# A minibinder against the flagellar rod protein FlgC

The site on FlgC, a protein of the bacterial flagellar basal-body rod, posed a problem of mixed chemistry. Its helices displayed methionines and isoleucines close to an arginine and glutamates, so a binder had to cover greasy surface while accommodating charges that are costly to bury. The structures and binding effects described here were all predicted by computation, and none was measured.

Target sequence: MKINNGFDISASALTAQRLRMDVISSNIANAETTRAKVENGQAIPYRRKTVVLEPNQSGFADVLKAQMEGSSTSAAGVKVSQIQEDQSPLKPVYNPGHPDADKDGYVYMPNVDIMKEMVDMISATRSYEANVTALNASKAMVSKALEIGR

Starting binder sequence: DGSGRLTLEELAELEDAAKELFDKEIKKASPEDVKRERRLKDAVMGIFRSIFRALRENGADSISALKLFRSLRDALLNV

Computed backbone of the complex, before any changes:
């Protein structure tokens, strides 16, 4: 991808928001996954994932590093630092007939609220749309410049 | 429960939450951005109307949450 300040800012924000939407999709798809993995012979339910975003201007050293990477002008820019599991408690449901029920008859369901995930998705796509518009404008400017030089 | 599905009541609650989200953002938007935010709001509200119509026509009282997610995402990305 061709790099310039306007293009870099838009591309990094689009990547962050796209990942956020993918994570939200995974949370919804796994809202009832009681067996996301098995550790030591025990089923471990899916936990909600979140994307941790960092502003590009979080400290002096980070600002200096961002300038070295060509992103110092993106005060509104964000980047993905990691994907974390939400630490909220799992949702216990009494269902002793469930194959993943514990000895007390409880199944621990993922800590996913589908309604909240949907609202988060709408919020993320609003940010995505704004950045796509900026990216398309940058692409149009590059295309016009190439036409002129031809 | 069929927790991968949203009932008509839950859909109505989500529609209200989405409307509030857009109305809040339109109040904050600059004059240049208001038209875009309103277009996005209209697209989302239109999808909810289409879903309610489809559920009514089929006699269904719920929709897959993942299907709803995909419909909203695709519409918002193509506005």
């Amino acid at each position: 991808m061709k790099i310039n300040n306007g293009f870099d800012i838009s591309a990094s924000a689009l990547t962050a928001q796209r990942l956020r939407m993918d994570v939200i999709s995974s949370n919804i798809a796994n809202a009832e996954t009681t067996r996301a993995k098995v550790e030591n012979g025990q089923a471990i339910p899916y936990r909600r994932k979140t994307v941790v975003l960092e502003p590009n201007q979080s400290g002096f050293a980070d600002v200096l590093k961002a300038q070295m990477e060509g992103s110092s002008t993106s005060a509104a820019g964000v980047k993905v630092s990691q994907i974390q599991e939400d630490q909220s408690p799992l949702k216990p449901v009494y269902n002793p007939g469930h194959p993943d029920a514990d000895k007390d008859g409880y199944v621990y369901m993922p800590n996913v609220d589908i309604m909240k995930e949907m609202v988060d998705m709408i919020s993320a796509t609003r940010s995505y749309e704004a950045n796509v518009t900026a990216l398309n404008a940058s692409k149009a400017m590059v295309s016009k410049a190439l036409e002129i030089g031809r | 429960d069929g927790s991968g599905r949203l009932t008509l009541e839950e859909l109505a609650e989500l529609e209200d939450a989405a409307k509030e989200l857009f109305d809040k953002e339109i109040k904050k938007a600059s004059p240049e951005d208001v038209k875009r935010e309103r277009r996005l709001k209209d697209a989302v509200m239109g999808i909810f109307r289409s879903i309610f119509r489809a559920l009514r026509e089929n006699g269904a009282d719920s929709i897959s949450a993942l299907k709803l997610f995909r419909s909203l995402r695709d519409a918002l990305l193509n506005v």

The binder had three helices. Each mutant was made from, and compared with, the best design up to that point, called the current lead.

## Helices 1 and 3 against the nonpolar surface

The first mutant had lysine in place of Leu14, which packed against the target's Met115 and Met118, and glycine in place of Ala18, which grazed the target's Ile122. It was inferior by the score and was dropped. No reliable pose emerged. A charge among methionines and a helix-loosening glycine were both plausible causes.

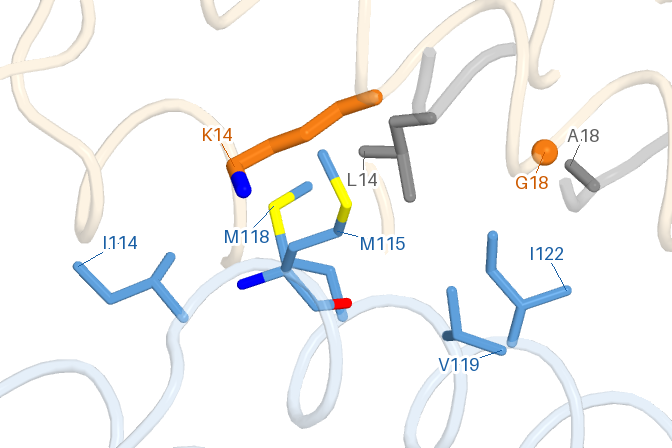
Lysine in place of Leu14 and glycine in place of Ala18 near the target's Met115, Met118 and Ile122, with old side chains gray, new ones orange and target residues blue. The close-ups each come from a single predicted structure, whose polar contacts are dashed; the description keeps to bonds found in a majority of the models.

Tyrosine in place of Phe69 added a hydroxyl to a ring that lay against the target's Ile24, Ser25, Ile28, Met118 and Met121. The modelled interaction got stronger, and this mutant became the current lead. The ring kept those contacts except Ile24 and gained a hydrogen bond to the backbone of the target's Met21, while the binder's Leu77 picked up the target's Thr125. The gain probably came from anchoring the ring with little loss of packing.

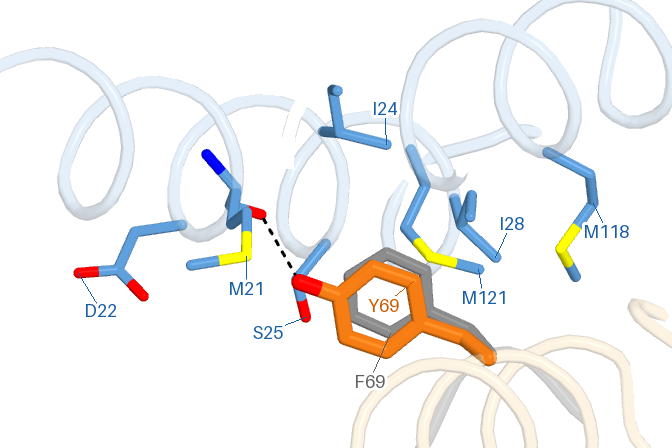
Tyrosine in place of Phe69, with the target's Met21, Ile24, Ser25, Ile28, Met118 and Met121.

Glycine in place of Ala65 removed a methyl group that rested on the target's Ile114. The mutant was predicted to bind more weakly and was set aside. Glycine only brushed the target's Ile28, Ile114 and Met118, so lost packing, perhaps with a less stable helix, was the likely cost.

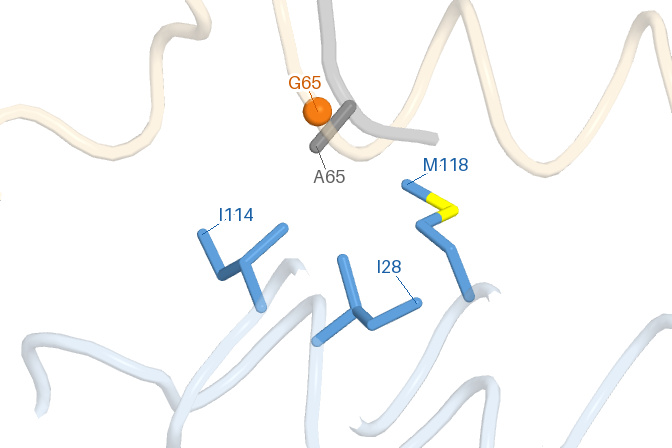
Glycine in place of Ala65, beside the target's Ile28, Ile114 and Met118.

Another mutant combined arginine in place of Asp1, which had no steady contact in the current lead, with glutamine in place of Phe22, which packed on the target's Ile122 and Arg126. The pair was predicted to be severely damaging and was discarded. Its position on the target was uncertain. Exchanging a contacting ring for a polar amide seemed the likelier cause, though neither change was tested alone.

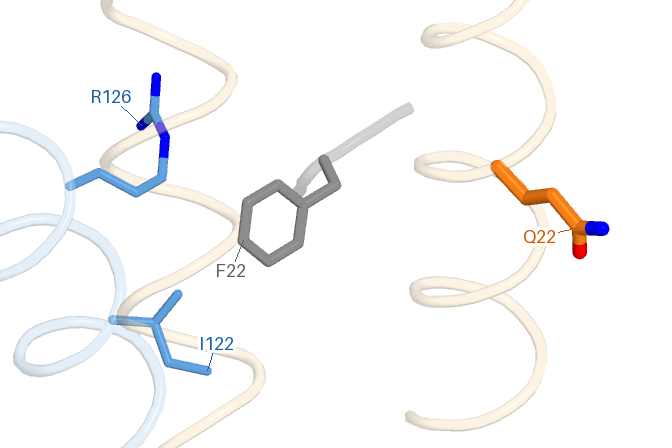
Glutamine in place of Phe22, laid onto the earlier design's pose near the target's Ile122 and Arg126.

Alanine in place of Gly4, which lightly touched the target's Glu32 and Ile114, was paired with arginine in place of Ala18, at the edge of the target's Ile122. This mutant was far inferior by the score, and the current lead stood. It had no dependable pose. Arginine may have been too large and polar beside isoleucine, or the loop may have needed glycine's flexibility.

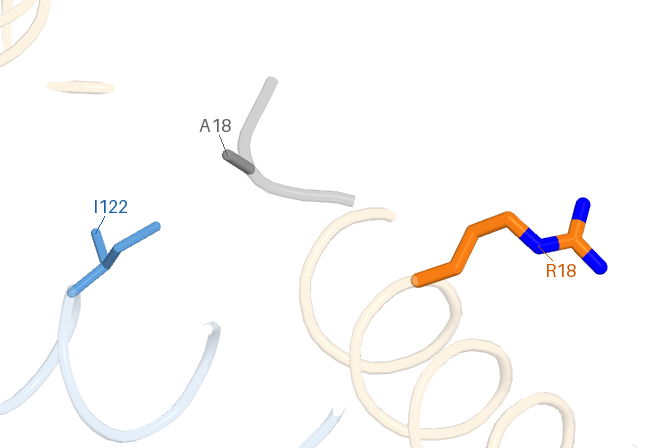
Arginine in place of Ala18, overlaid on the earlier design's pose beside the target's Ile122.

## Helices 2 and 3 around the target's Thr125 and Arg126

Leucine in place of Arg36 altered a helix 2 residue that packed on the target's Ala130. The substitution was predicted to be advantageous and was carried forward. Leucine settled against the target's Thr133. The old arginine had formed no salt bridge, so a compact nonpolar side chain plausibly covered this uncharged patch at lower cost.

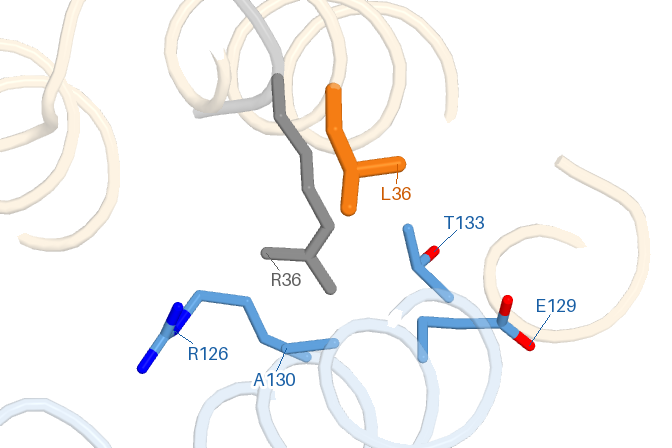
Leucine in place of Arg36, with the target's Arg126, Glu129, Ala130 and Thr133.

Alanine in place of Leu76 shortened a side chain that lay on the target's Thr125. The modelled interaction got much weaker, so leucine stayed. The mutant could not be placed with confidence, which suggested that this part of helix 3 needed nonpolar bulk to seat itself.

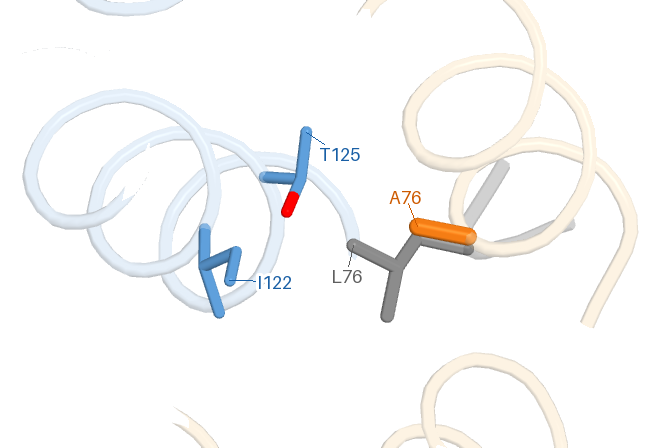
Alanine in place of Leu76, near the target's Ile122 and Thr125.

Histidine in place of Arg73 changed a residue that only skimmed the target's Met121 and Thr125. Predicted binding was far weaker, and the substitution was rejected. Histidine made similarly faint contact, with the target's Met21 and Thr125, so the contacts did not explain the size of the loss.

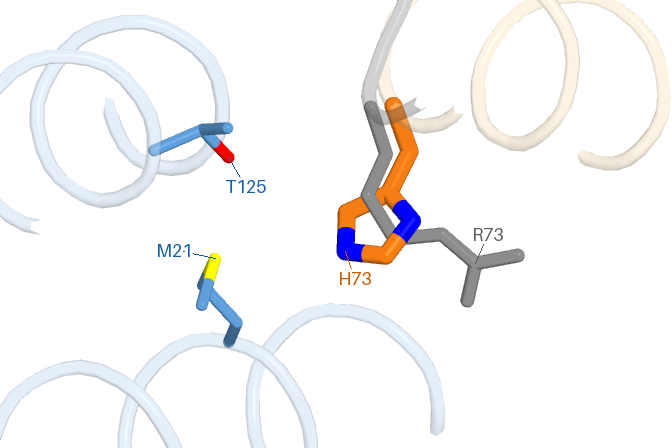
Histidine in place of Arg73, near the target's Met21 and Thr125.

Methionine in place of Leu40, which packed on the target's Arg126 and Glu129, came with alanine in place of Asp42, which had no lasting target contact. The mutant was superior by the score, and both substitutions entered the current lead. Methionine kept the same partners, alanine stayed clear of the target, and the binder's Leu66 lost its contact with the target's Ala29. These contacts offered no clear explanation. Flexible methionine may have fitted better, or alanine may have steadied helix 2.

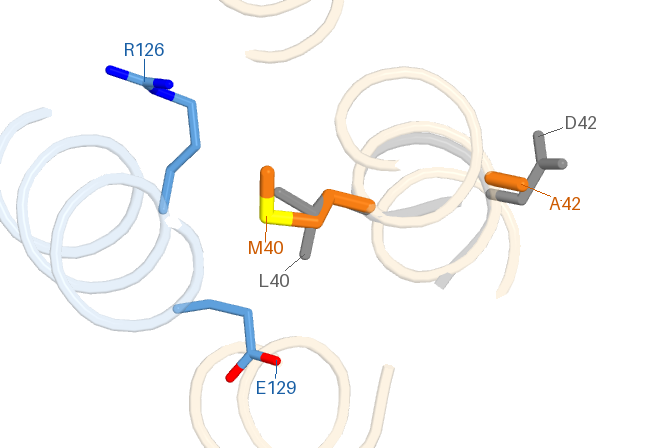
Methionine in place of Leu40 and alanine in place of Asp42, with the target's Arg126 and Glu129.

Methionine in place of Glu37, a salt-bridge partner of the target's Arg126, was combined with asparagine in place of Arg73, which grazed the target's Met21, Met121 and Thr125. Together they were predicted to be highly damaging, and neither was kept. No trustworthy pose resulted. Losing the charge pair could have mattered, but position 73 had already proved sensitive by itself.

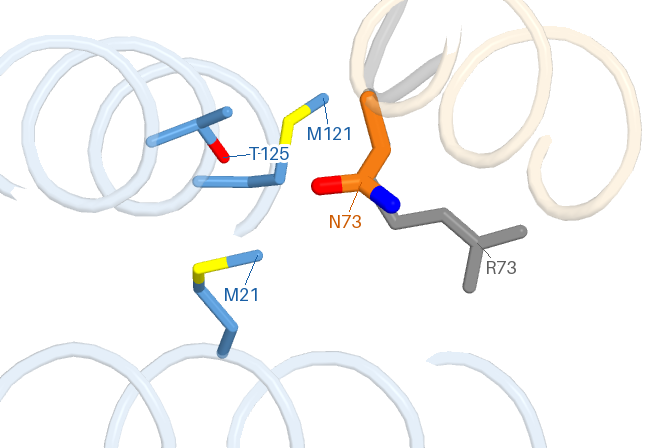
Asparagine in place of Arg73, laid onto the earlier design's pose near the target's Met21, Met121 and Thr125.

## The N-terminal loop and helix 3

Glycine in place of Ser3 trimmed a loop residue that was then in faint contact with the target's Glu32. The mutant was predicted to bind much more weakly and was dropped. Its pose was unresolved. So slight a contact hardly accounted for this, although a glycine between Gly2 and Gly4 may have left the loop too mobile.

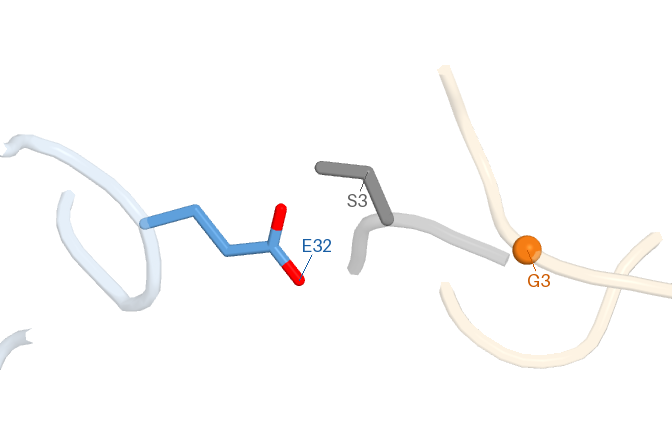
Glycine in place of Ser3, overlaid on the earlier design's pose near the target's Glu32.

Histidine in place of Ser3, at that same light contact, was tried with tyrosine in place of Leu68, which packed on the target's Met118. The score ranked this mutant far inferior, leaving the current lead unchanged. No convincing arrangement was found. Tyrosine may have crowded the methionine, or histidine may have disturbed the loop.

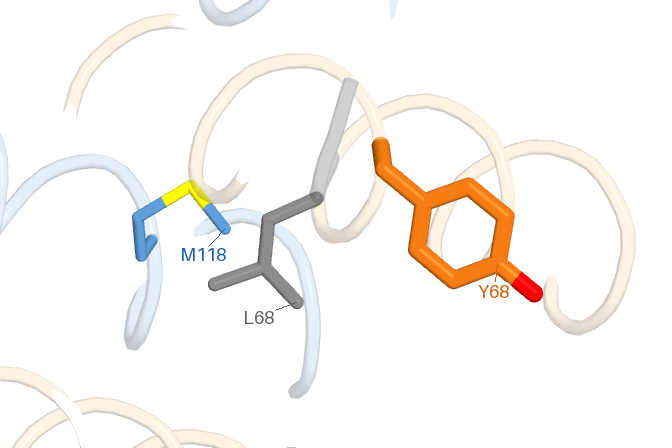
Tyrosine in place of Leu68, laid onto the earlier design's pose beside the target's Met118.

A helix 3 mutant had methionine in place of Leu66, which lay on the target's Ile28, and isoleucine in place of Leu76, which now lay on the target's Ile122 and Thr125. It was predicted to bind more tightly and became the current lead. Methionine reached the target's Ala29 as well as Ile28, isoleucine kept both of leucine's partners, and the binder's Val79 gained packing on the target's Glu129. Reshaping these side chains while preserving their nonpolar bulk probably improved the fit, though neither could be credited alone.

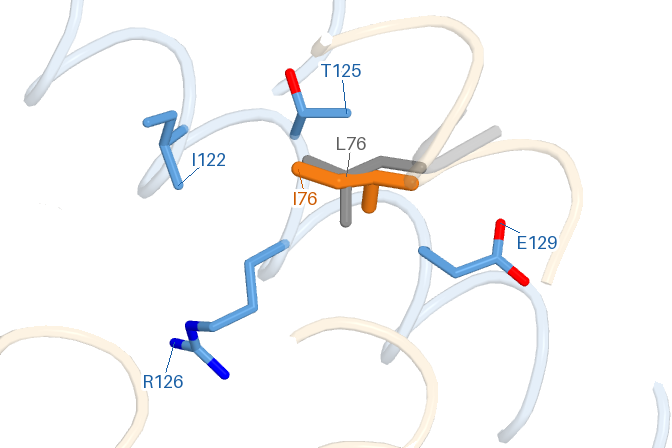
Isoleucine in place of Leu76, with the target's Ile122, Thr125, Arg126 and Glu129.

## Around the target's Ile122, Arg126 and Glu32

Phenylalanine in place of Ala18, which barely reached the target's Ile122, accompanied valine in place of Glu37, which packed against and formed a salt bridge with the target's Arg126. The modelled interaction became far weaker, and both were discarded. The pose was unreliable. The ring may have lacked room, and valine could not pair with arginine's charge.

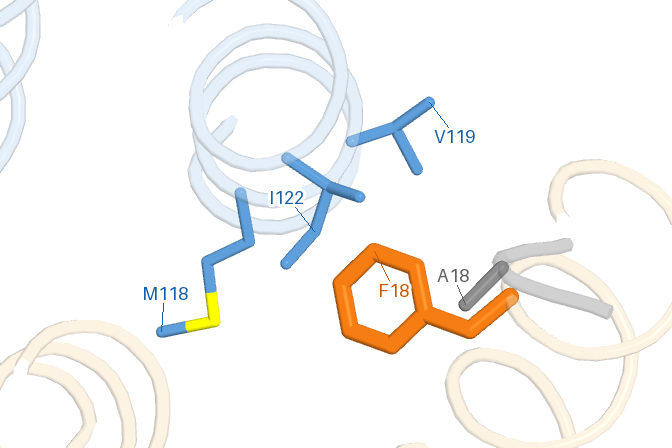
Phenylalanine in place of Ala18, near the target's Met118, Val119 and Ile122.

Glycine in place of Ser3, which in this lead made a backbone hydrogen bond to the target's Glu32, was joined by methionine in place of Leu77, which packed on the target's Thr125 and Tyr128. The combination was predicted to be very damaging and was not retained. It yielded no clear pose. Since the glycine had been harmful by itself earlier, little could be inferred about the methionine.

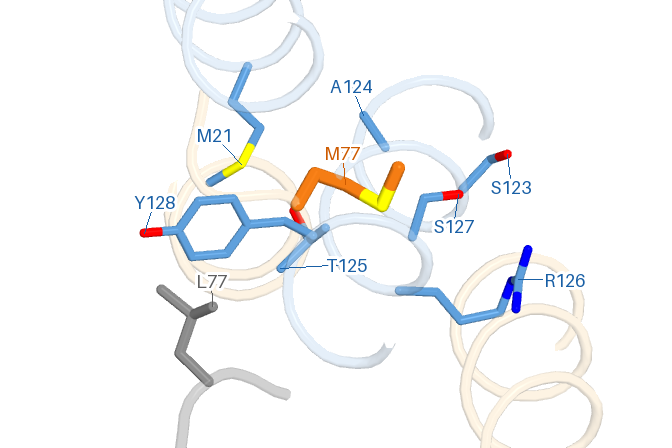
Methionine in place of Leu77, overlaid on the earlier design's pose near the target's Thr125 and Tyr128.

Glycine in place of Ser3 was then tested alone in the same lead, at the same hydrogen bond to the target's Glu32. Predicted binding again became much weaker, and serine remained. The binder had no settled pose. Because the loss appeared whether or not the parent made that bond, loop mobility was a more consistent explanation than the bond itself.

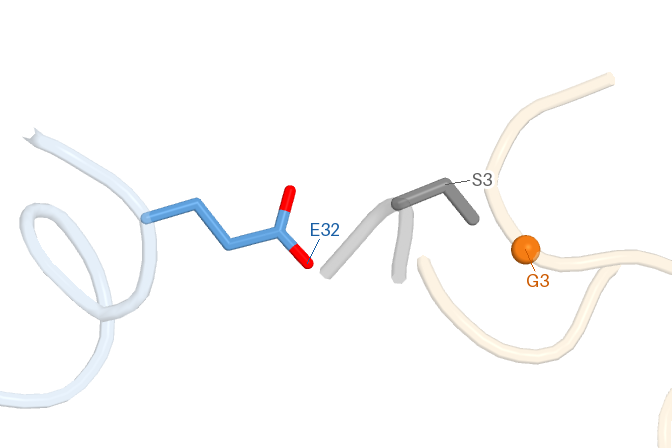
Glycine in place of Ser3, laid onto the earlier design's pose beside the target's Glu32.

Isoleucine in place of Gly4, which brushed the target's Glu32 and Ile114, was paired with serine in place of Leu72, which packed on the target's Met121 and Ile122. The result was far inferior by the score and was set aside. No pose could be trusted. Serine probably left nonpolar surface uncovered, though branched isoleucine might also have strained the loop.

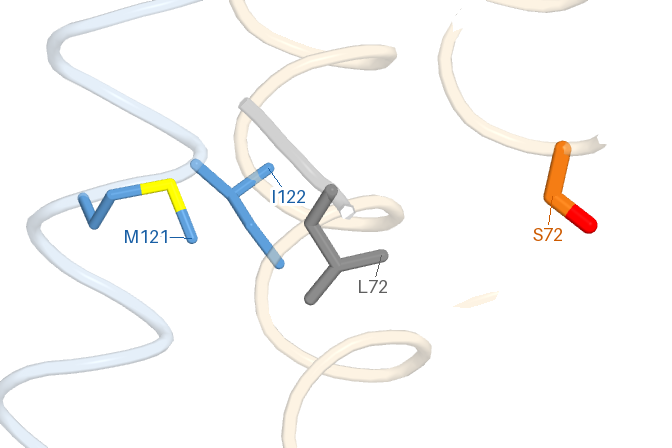
Serine in place of Leu72, overlaid on the earlier design's pose near the target's Met121 and Ile122.

Serine in place of Glu25 and aspartate in place of Glu37 shortened two residues that each packed on the target's Arg126 and formed a salt bridge with it. The pair was predicted to be tolerated, with essentially no change, so the current lead was kept. Serine packed on the arginine and hydrogen-bonded to it, while aspartate preserved a salt bridge. One acid supported by a neutral polar partner apparently sufficed.

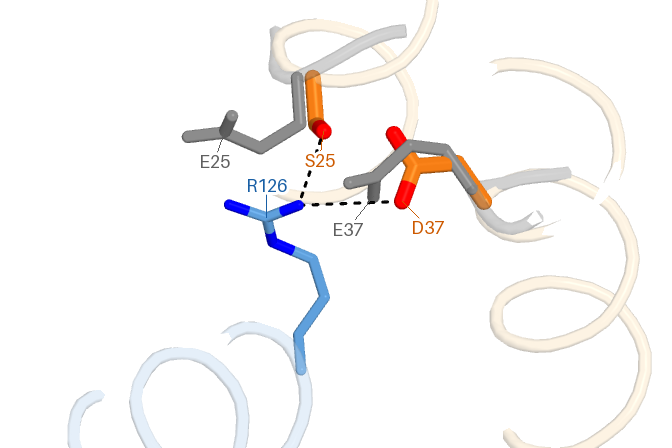
Serine in place of Glu25 and aspartate in place of Glu37, with the target's Arg126.

## The whole interface

The best design carried leucine in place of Arg36, methionine in place of Leu40, alanine in place of Asp42, methionine in place of Leu66, tyrosine in place of Phe69 and isoleucine in place of Leu76. It was far superior to the starting binder by the score, and its interface was predicted with confidence.

Final binder sequence: DGSGRLTLEELAELEDAAKELFDKEIKKASPEDVKLERRMKAAVMGIFRSIFRALRENGADSISAMKLYRSLRDAILNV

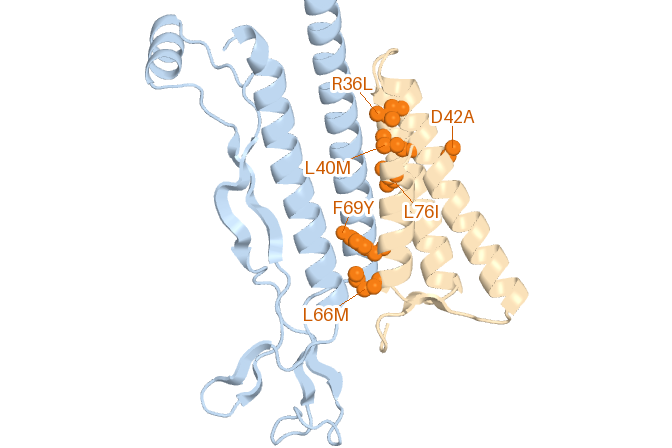
The final complex, with the target pale blue, the binder pale orange and the side chains that differ from the start as orange spheres.

The predictions favored broad nonpolar coverage of the target's Ile28, Met115, Met118, Met121, Ile122 and Thr125, supplied by the binder's Leu14, Leu21, Phe22, Met66, Leu68, Leu72, Ile76 and Leu77. The clearest preferences, from single substitutions, were for tyrosine at binder position 69, bonding to the backbone of the target's Met21, leucine at 36, alanine over glycine at 65, and a sizeable aliphatic side chain at 76. The target's Arg126 appeared to want an acid at binder position 37, with an acid or hydrogen-bonding partner at 25 and nonpolar packing from 40.

The predictions also favored keeping the binder's Ser3 and Arg73, despite their modest contacts. They argued against glycine at 3 or 65, histidine at 73 and alanine at 76. More tentatively, since the evidence came from paired substitutions, they discouraged polar residues at 14, 22 or 72, tyrosine at 68, nonpolar residues at 37, and replacing the small Gly4 or Ala18.